# Designing a minibinder against a PIN family toxin

The target is a putative toxin-antitoxin system toxin component of the PIN family, from Candidatus Nealsonbacteria.

Target sequence (possibly one domain of the protein): MRVVLDTNVIVSGLFWSKIPGKVLGKCQKEYTLCFTKETFLELRKTLSYPKFTPYIQKLTFTLEEFLVRLVEKALVISKPSQRISVVKEHPSDNKFLACAITGQASFIISGDKHLLKLKEFQGIPIVSPREFLKIIGK

Starting binder sequence: SMKKRLRKIYEKAKKNPRALALYKEYMKKAEEYAKSDSPEDKKKSYNEKADALIDVIFVIGEN

Here is the predicted structure of the unmutated complex.
């Protein structure tokens, strides 16, 4: 099963063990994450923000080791098959829709209200981390 | 290990001139940092190797 996690779900999952950590851990262990170059670069850029330095320093592994492990097990897409501009209020969210379509993902997992209010896109359900855990019986 | 990962990606990269050029550029930088014993330069060397793996994986996936 292939899944797309928005950037915030991955970042929160890396640093916090509750629901976001459970989702990230489950996806890394049992599913295939999808990334395009654009979505992976956003993740790297977000994790470089100084506000995350204290959290990065508490990890038992390096940030670079984490990023390498993510991409090694992922379905990587250099160029999405189509450009998506459905989300107007937050255009940066459209990259996750494009990633999901190109990767033929089963789910988009996001906490972003602009993505969540779509409920689905081209047959791909958009769910919160909490909703995802309920769906997979956790 | 990083060394095994780099070997595997090199075997794929050598079939793709853009990927090979990118790999060699990162590995050259990693080797320069590796000449120093400082913890900072060792970290920079590892980061260049990580970048080689990540960026080469995406170049190989271009079609």
């Amino acid at each position: 099963m292939r899944v797309v996690l928005d950037t915030n779900v991955i970042v929160s999952g890396l640093f916090w063990s509750k629901i976001p950590g459970k989702v990230l851990g489950k996806c890394q262990k049992e599913y295939t994450l999808c990334f395009t170059k654009e979505t992976f670069l956003e993740l790297r850029k977000t994790l470089s923000y100084p506000k995350f330095t204290p959290y990065i320093q508490k990890l038992t592994f390096t940030l670079e080791e984490f990023l390498v492990r993510l991409v090694e097990k992922a379905l990587v897409i250099s160029k999405p098959s189509q450009r998506i501009s459905v989300v107007k209020e937050h255009p940066s969210d459209n990259k996750f829709l494009a990633c999901a379509i190109t990767g033929q993902a089963s789910f988009i997992i996001s906490g972003d209200k602009h993505l969540l209010k779509l409920k689905e896109f081209q047959g791909i359900p958009i769910v919160s981390p909490r909703e995802f855990l309920k769906i997979i019986g956790k | 290990s990083m060394k095994k990962r780099l070997r595997k990606i090199y075997e794929k990269a050598k079939k793709n001139p853009r990927a090979l050029a990118l790999y060699k550029e990162y590995m050259k930088k990693a080797e320069e940092y590796a000449k120093s014993d400082s913890p900072e330069d060792k970290k920079k060397s590892y980061n260049e190797k990580a970048d080689a793996l990540i960026d080469v994986i995406f170049v190989i996936g271009e079609n």

Every structure here is predicted, and every binding outcome is inferred from those predictions rather than measured.

Trial 1. With A50->Y and I54->K, the design is likely a poorer binder than the running best, for now the starting design. On the binder's third helix, A50 sits against target E64, and I54 against the target's hydrophobic F40, L67 and V68. The variant has no reliable pose. A bulky ring at a close contact or a charge on a nonpolar patch could each be responsible.

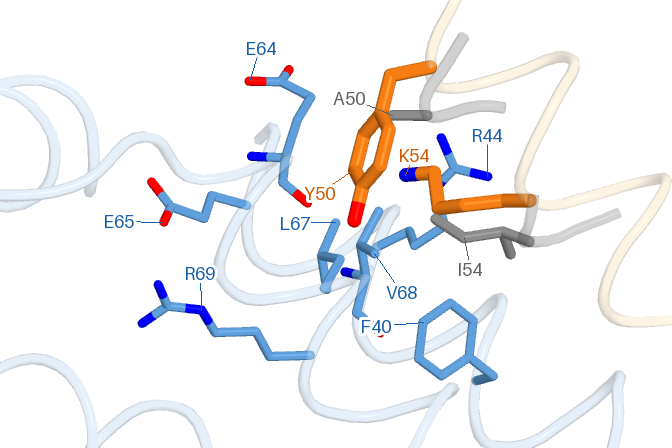
I54->K and A50->Y laid onto the earlier pose near target F40, E64, L67 and V68, with old side chains gray, new ones orange and target residues blue. Dashes in these pictures mark polar contacts in a single prediction; a bond that most other predictions lack is treated as absent in the text.

Trial 2. L53->T is predicted to strengthen binding, and it is carried forward. Leucine at this third-helix position rests on target V68, whereas threonine only grazes V68 and E72. Meanwhile, target E65 gains a salt bridge from binder R5 and a hydrogen bond from binder Y46. The smaller side chain may let its neighbors settle closer.

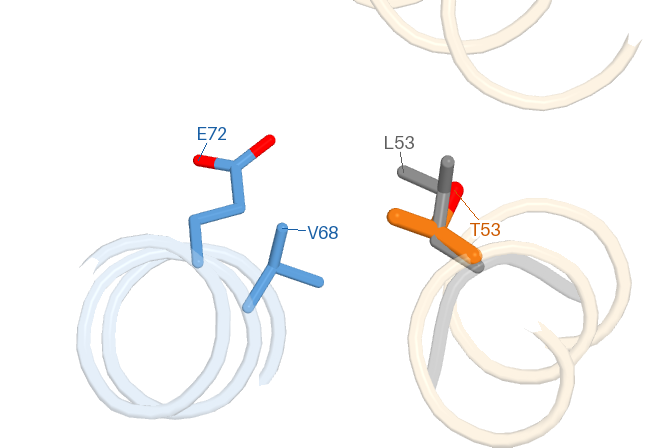
L53->T beside target V68 and E72.

Trial 3. The predicted effect of R5->H with F58->W is favorable, and both are kept. On the first helix, H5 trades arginine's salt bridges to target E65 and E72 for a hydrogen bond to E72, and removes a positive charge near target R69. On the third helix, W58 retains phenylalanine's packing against target T36, K37, F40, V71 and V76, and its larger ring extends that packing to F35, I77 and S78. Either charge relief or broader coverage could explain the gain.

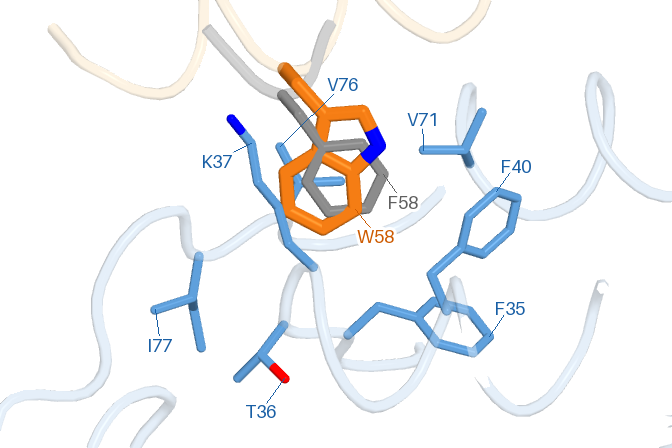
F58->W among target F35, T36, K37, F40, V71, V76 and I77.

Trial 4. I54->W with I57->F likely makes a much poorer binder than the running best. The two isoleucines lie about a helical turn apart, I54 on target F40, V68 and V71, and I57 on target V71, E72 and V76. With both replaced, no dependable pose emerges, suggesting too little room for this pair of rings.

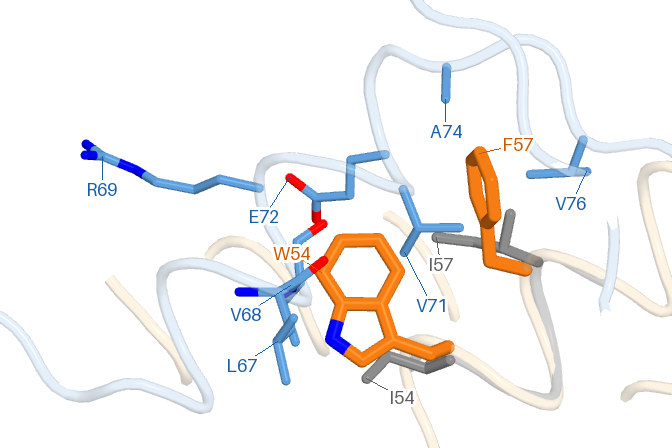
I54->W and I57->F laid onto the earlier pose near target L67, V68, V71, E72 and V76.

Trial 5. Together, N47->Q and V59->L are expected to strengthen binding, and both join the running best. Both sit on the third helix. N47 only brushes target E64, while the longer glutamine packs against it, and binder E62 regains packing against target S78. Position 59 has no lasting target contact either way, though leucine generally suits a helix better than valine. Added reach and a steadier helix are both plausible causes.

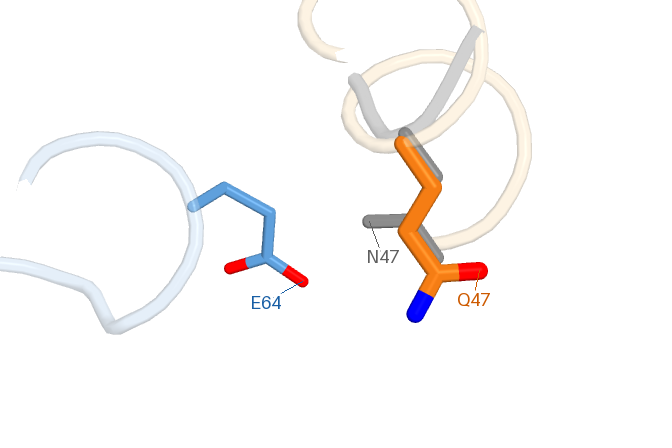
N47->Q beside target E64.

Trial 6. For T53->F with I54->V, the computed effect on binding is strongly unfavorable. F53 adds target E72 to threonine's contact with V68, but the shorter V54 loses target L67 and V68, keeping F40 and V71. Binder M2 also leaves target E64 and V68. The ring may prop the helices away while valine underfills the hydrophobic patch.

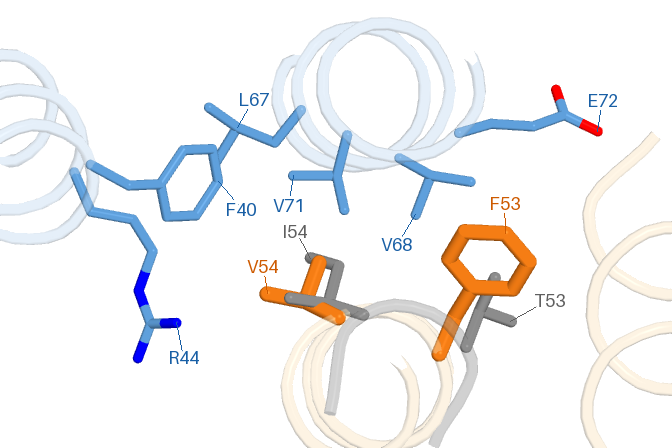
I54->V and T53->F near target F40, L67, V68, V71 and E72.

Trial 7. Combining H5->L and Y46->W likely gives a far poorer binder than the running best. L5 lies against target V68, R69 and E72, but cannot make histidine's hydrogen bond to E72. On the third helix, Y46 hydrogen-bonds to target T62 and packs against T62 and E64, whereas W46 holds no stable contact. Losing either polar attachment could be costly.

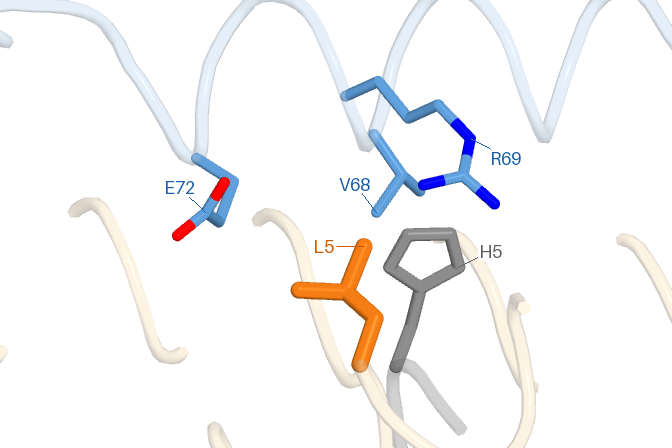
H5->L beside target V68, R69 and E72.

Trial 8. E62->A is predicted to leave binding about as it is, so the running best stays. Near the end of the third helix, E62 forms a salt bridge with target K37 and rests against S78. Alanine gives up both and only skims target V76. These contacts apparently contribute little, as is common for charge pairs at an interface's edge.

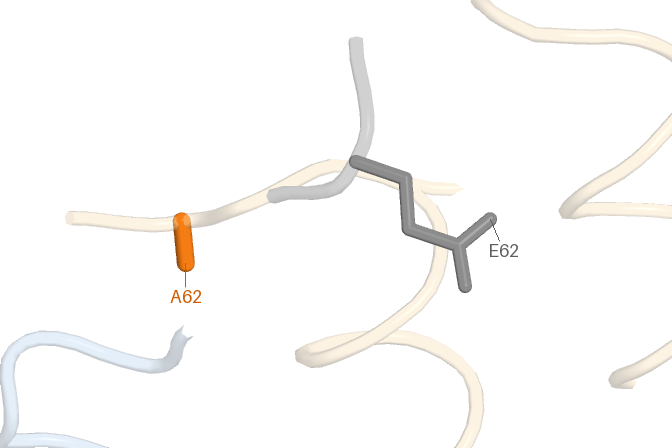
E62->A, with the old binder laid onto the new pose and no target residue close enough to draw.

Trial 9. The modelled effect of A50->W on binding is highly unfavorable. Alanine touches target E64, and tryptophan spreads onto E65 and V68 as well. However, binder M2 loses target E64 and V68, and binder H5 loses its packing against target E72. The large ring probably displaces the first helix, a reading that also fits the tyrosine in trial 1.

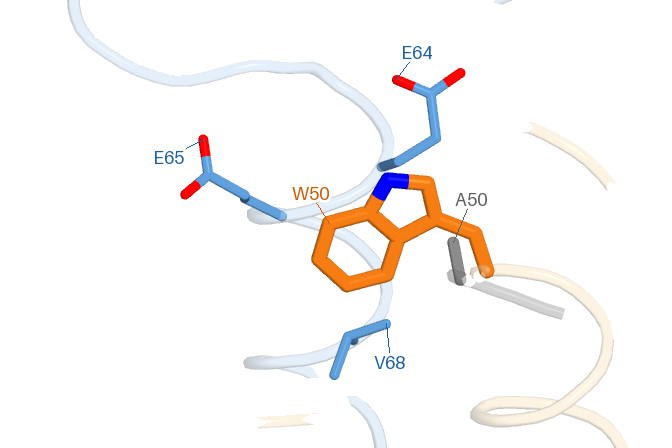
A50->W against target E64, E65 and V68.

Trial 10. With S1->N and Y46->D, the design is likely a much weaker binder than the running best. At the binder's N-terminus, a faint contact with target E65 becomes a backbone hydrogen bond. D46, however, loses tyrosine's hold on target T62 and hardly reaches E64. A short, negative side chain seems ill suited to this acidic stretch, although the trial does not isolate it.

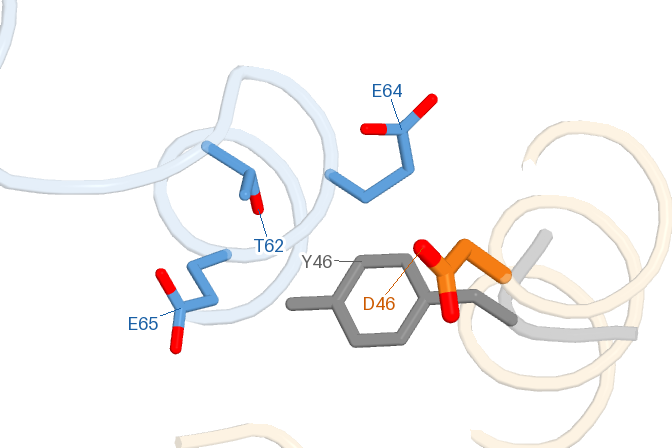
Y46->D near target T62, E64 and E65.

Trial 11. T53->L and W58->F, which restore two starting residues, are predicted to weaken binding greatly. L53 contacts target V68 as threonine does, and F58 keeps tryptophan's partners except target S78. The larger change is on the first helix, where binder M2 and H5 both come off target V68. This agrees with trial 2 in favoring threonine at 53, but the smaller ring at 58 may share the cost.

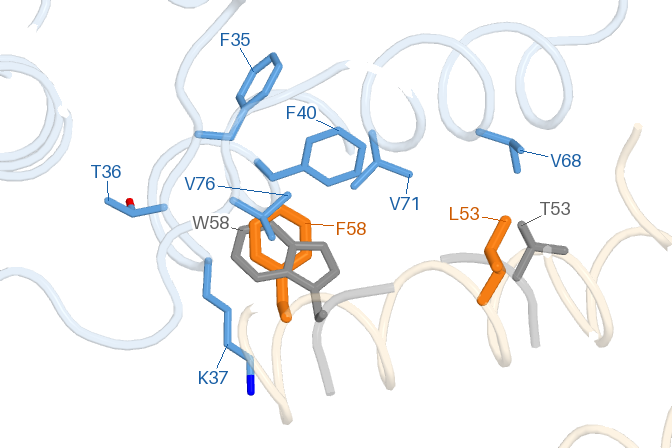
W58->F and T53->L near target F35, K37, F40, V68, V71 and V76.

Trial 12. The expected effect of M2->R with I57->Y is very unfavorable. M2, on the first helix, lies against target E64 and V68, while I57 covers target V71, E72 and V76. The variant cannot be placed with confidence. Both mutations put polar groups near target valines, and the ring at 57 may also crowd the site.

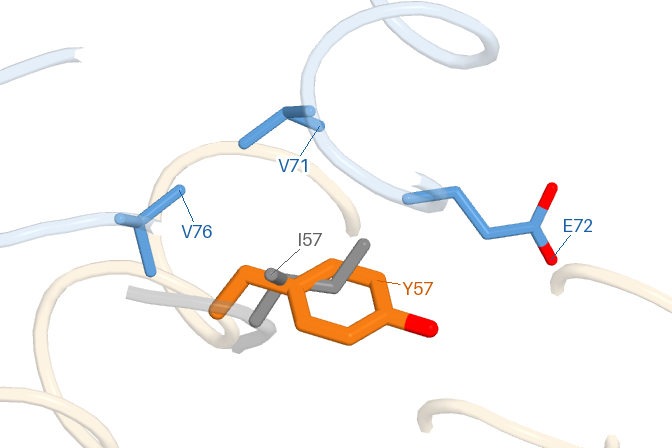
I57->Y near target V71, E72 and V76.

Trial 13. I54->Y with I57->Y likely yields a far poorer binder than the running best. The isoleucines together cover target F40, L67, V68, V71 and V76, and without them the model finds no trustworthy pose. As in trial 4, paired aromatics seem too bulky here, and burying hydroxyl groups could add a penalty.

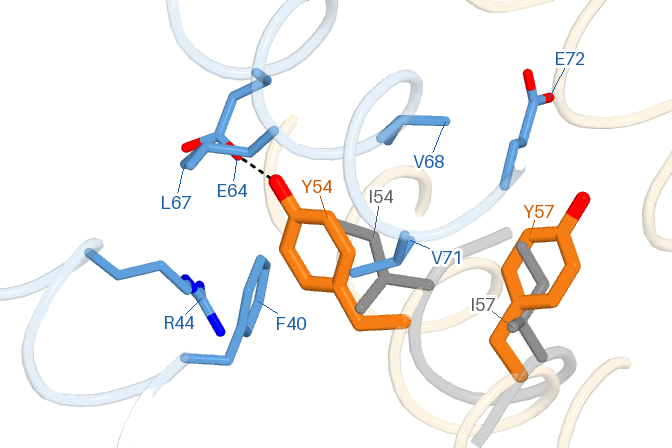
I54->Y and I57->Y near target F40, L67, V68, V71 and E72.

Trial 14. S1->Y is computed to weaken binding sharply. Serine scarcely meets target E65, whereas tyrosine packs against E65 and R69 and hydrogen-bonds to R69. Yet binder Y46 switches its hydrogen bond from target T62 to E65, binder M2 leaves target E64, and binder E62 loses its salt bridge. The new contact may pull the binder into a less favorable fit, though these shifts do not clearly explain so large a drop.

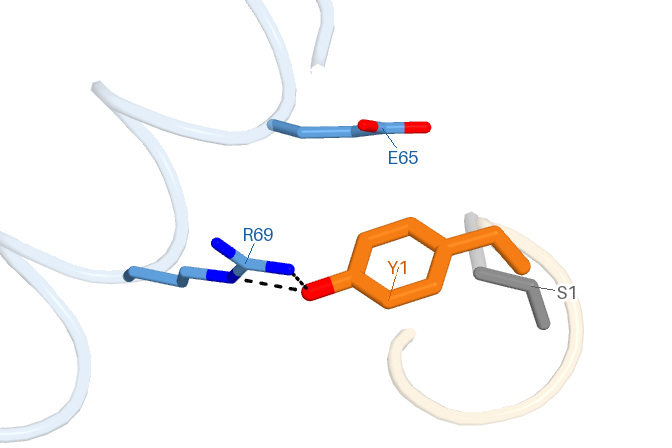
S1->Y beside target E65 and R69.

Trial 15. For Y26->R with G61->A, the predicted effect on binding is favorable, and both are carried forward. Position 26, on the second helix, makes no persistent target contact before or after. Late in the third helix, alanine's methyl group packs against target V76, which glycine hardly touches, and alanine also favors helix formation. The first helix rearranges too: M2 leaves the target, H5 trades its bond to target E72 for packing against E64 and E65, and I9 meets target V68. A61 offers the more direct explanation, but R26 may contribute indirectly.

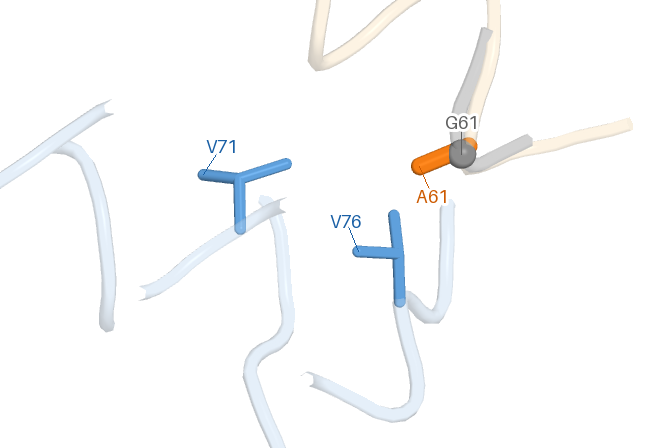
G61->A near target V71 and V76, with the old binder laid onto the new pose.

Trial 16. K12->R with E62->W likely makes a considerably poorer binder than the running best. On the first helix, K12 forms a salt bridge with target E72, which arginine barely reaches despite its equal charge. W62 packs against target S78 in place of glutamate's hydrogen bond, and binder H5 and I9 lose their newly gained packing. Since alanine is tolerated at 62, the lost salt bridge or the added bulk seems likelier to matter than the missing glutamate.

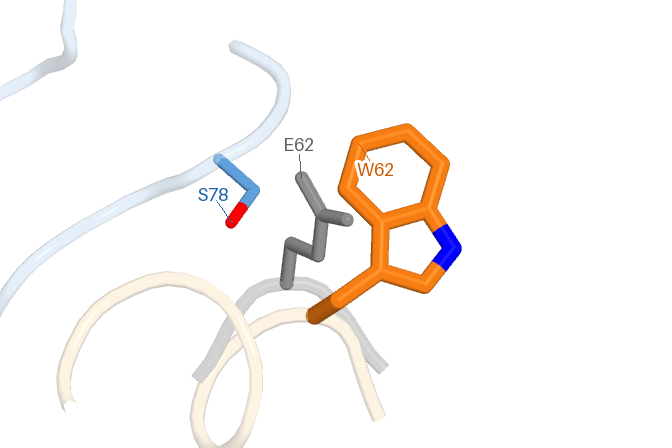
E62->W beside target S78, with the old binder laid onto the new pose.

Trial 17. Y46->A and D55->M together are expected to weaken binding severely. Y46 now packs against and hydrogen-bonds to target E64, while D55, further along the third helix, pairs with target R44. Neither replacement can make those polar interactions, and no convincing pose remains. Either loss could be responsible.

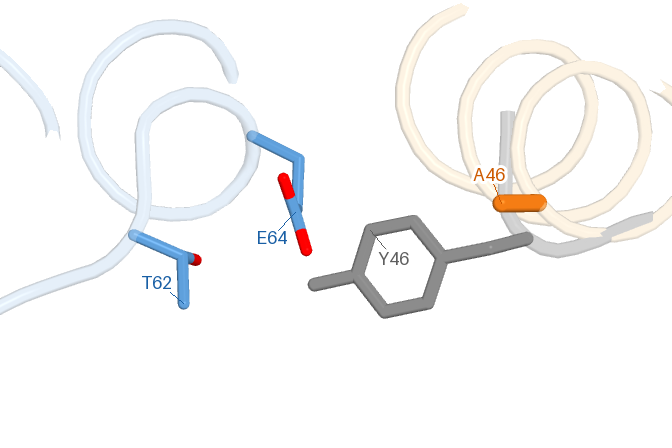
Y46->A laid onto the earlier pose near target T62 and E64.

Trial 18. The computed effect of K8->I with W58->F is unfavorable. K8, on the first helix, forms a salt bridge with target E72, whereas isoleucine makes no consistent contact. F58 keeps target T36, K37, F40 and V76 but loses F35 and V71, and binder I9 leaves target V68. Both the missing charge and the smaller ring plausibly loosen the fit.

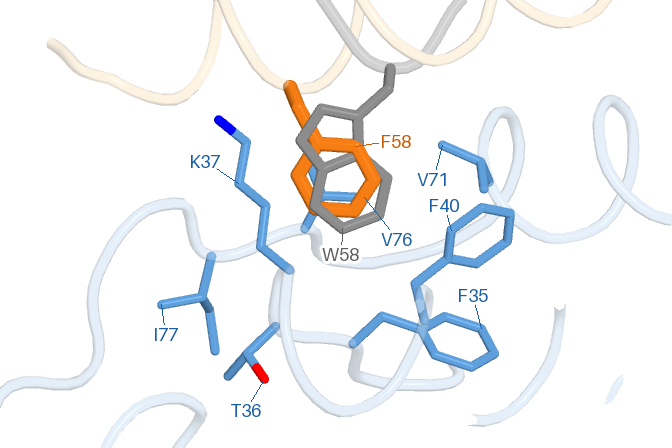
W58->F among target F35, T36, K37, F40, V71 and V76.

Trial 19. With Y46->K and I54->Y, the design is likely a much poorer binder than the running best. Y46 holds target E64, and I54 lies against target F40, R44, E64 and L67. The variant has no credible pose, even though lysine could in principle pair with E64. Any such attraction apparently fails to offset losing the ring at 46, adding one at 54, or both.

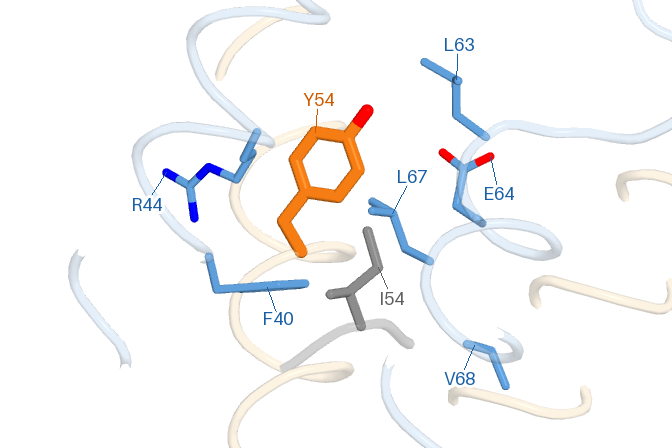
I54->Y near target F40, R44, E64, L67 and V68.

The best design overall comes from trial 15 and carries R5->H, Y26->R, N47->Q, L53->T, F58->W, V59->L and G61->A. It has a confidently modelled interface and is predicted to bind far better than the start.

Final binder sequence: SMKKHLRKIYEKAKKNPRALALYKERMKKAEEYAKSDSPEDKKKSYQEKADATIDVIWLIAEN

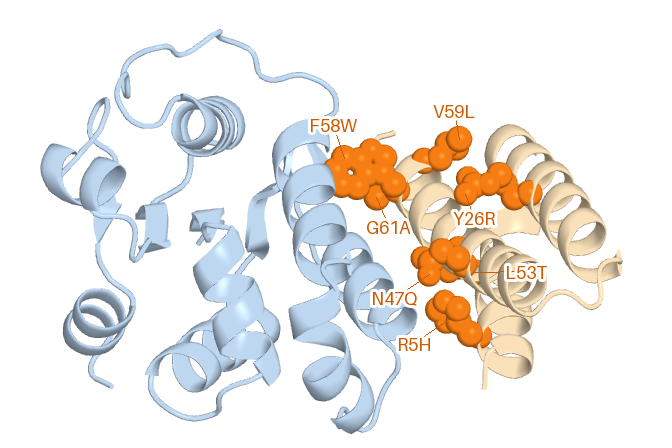
The final complex, with the target pale blue, the binder pale orange and side chains that differ from the start as orange spheres.

The predictions favor a binder whose third helix covers the target's hydrophobic patch with closely fitted side chains. Isoleucines at binder positions 54 and 57 cover target F40, L67, V68 and V71, and tryptophan at 58 spreads across target F35, T36, K37, F40, V71 and V76. Small residues suit the flanks: alanine at 50 against target E64, threonine at 53, and alanine at 61 against target V76.

Around that core, the favored design meets target charges with polar partners. Binder D51 and D55 pair with target R44, binder K8 and K12 pair with target E72, and binder Y46 hydrogen-bonds to target E64. Binder H5 and I9 bring the first helix against target V68, while position 62 tolerates losing its glutamate.

The predictions argue most directly against tryptophan at 50, tyrosine at 1 and leucine rather than threonine at 53, each tested alone. They also disfavor replacing Y46 or I54 and putting rings at 57, though that evidence comes from paired mutations. Extra bulk that gains local contacts often appears to cost the fit elsewhere.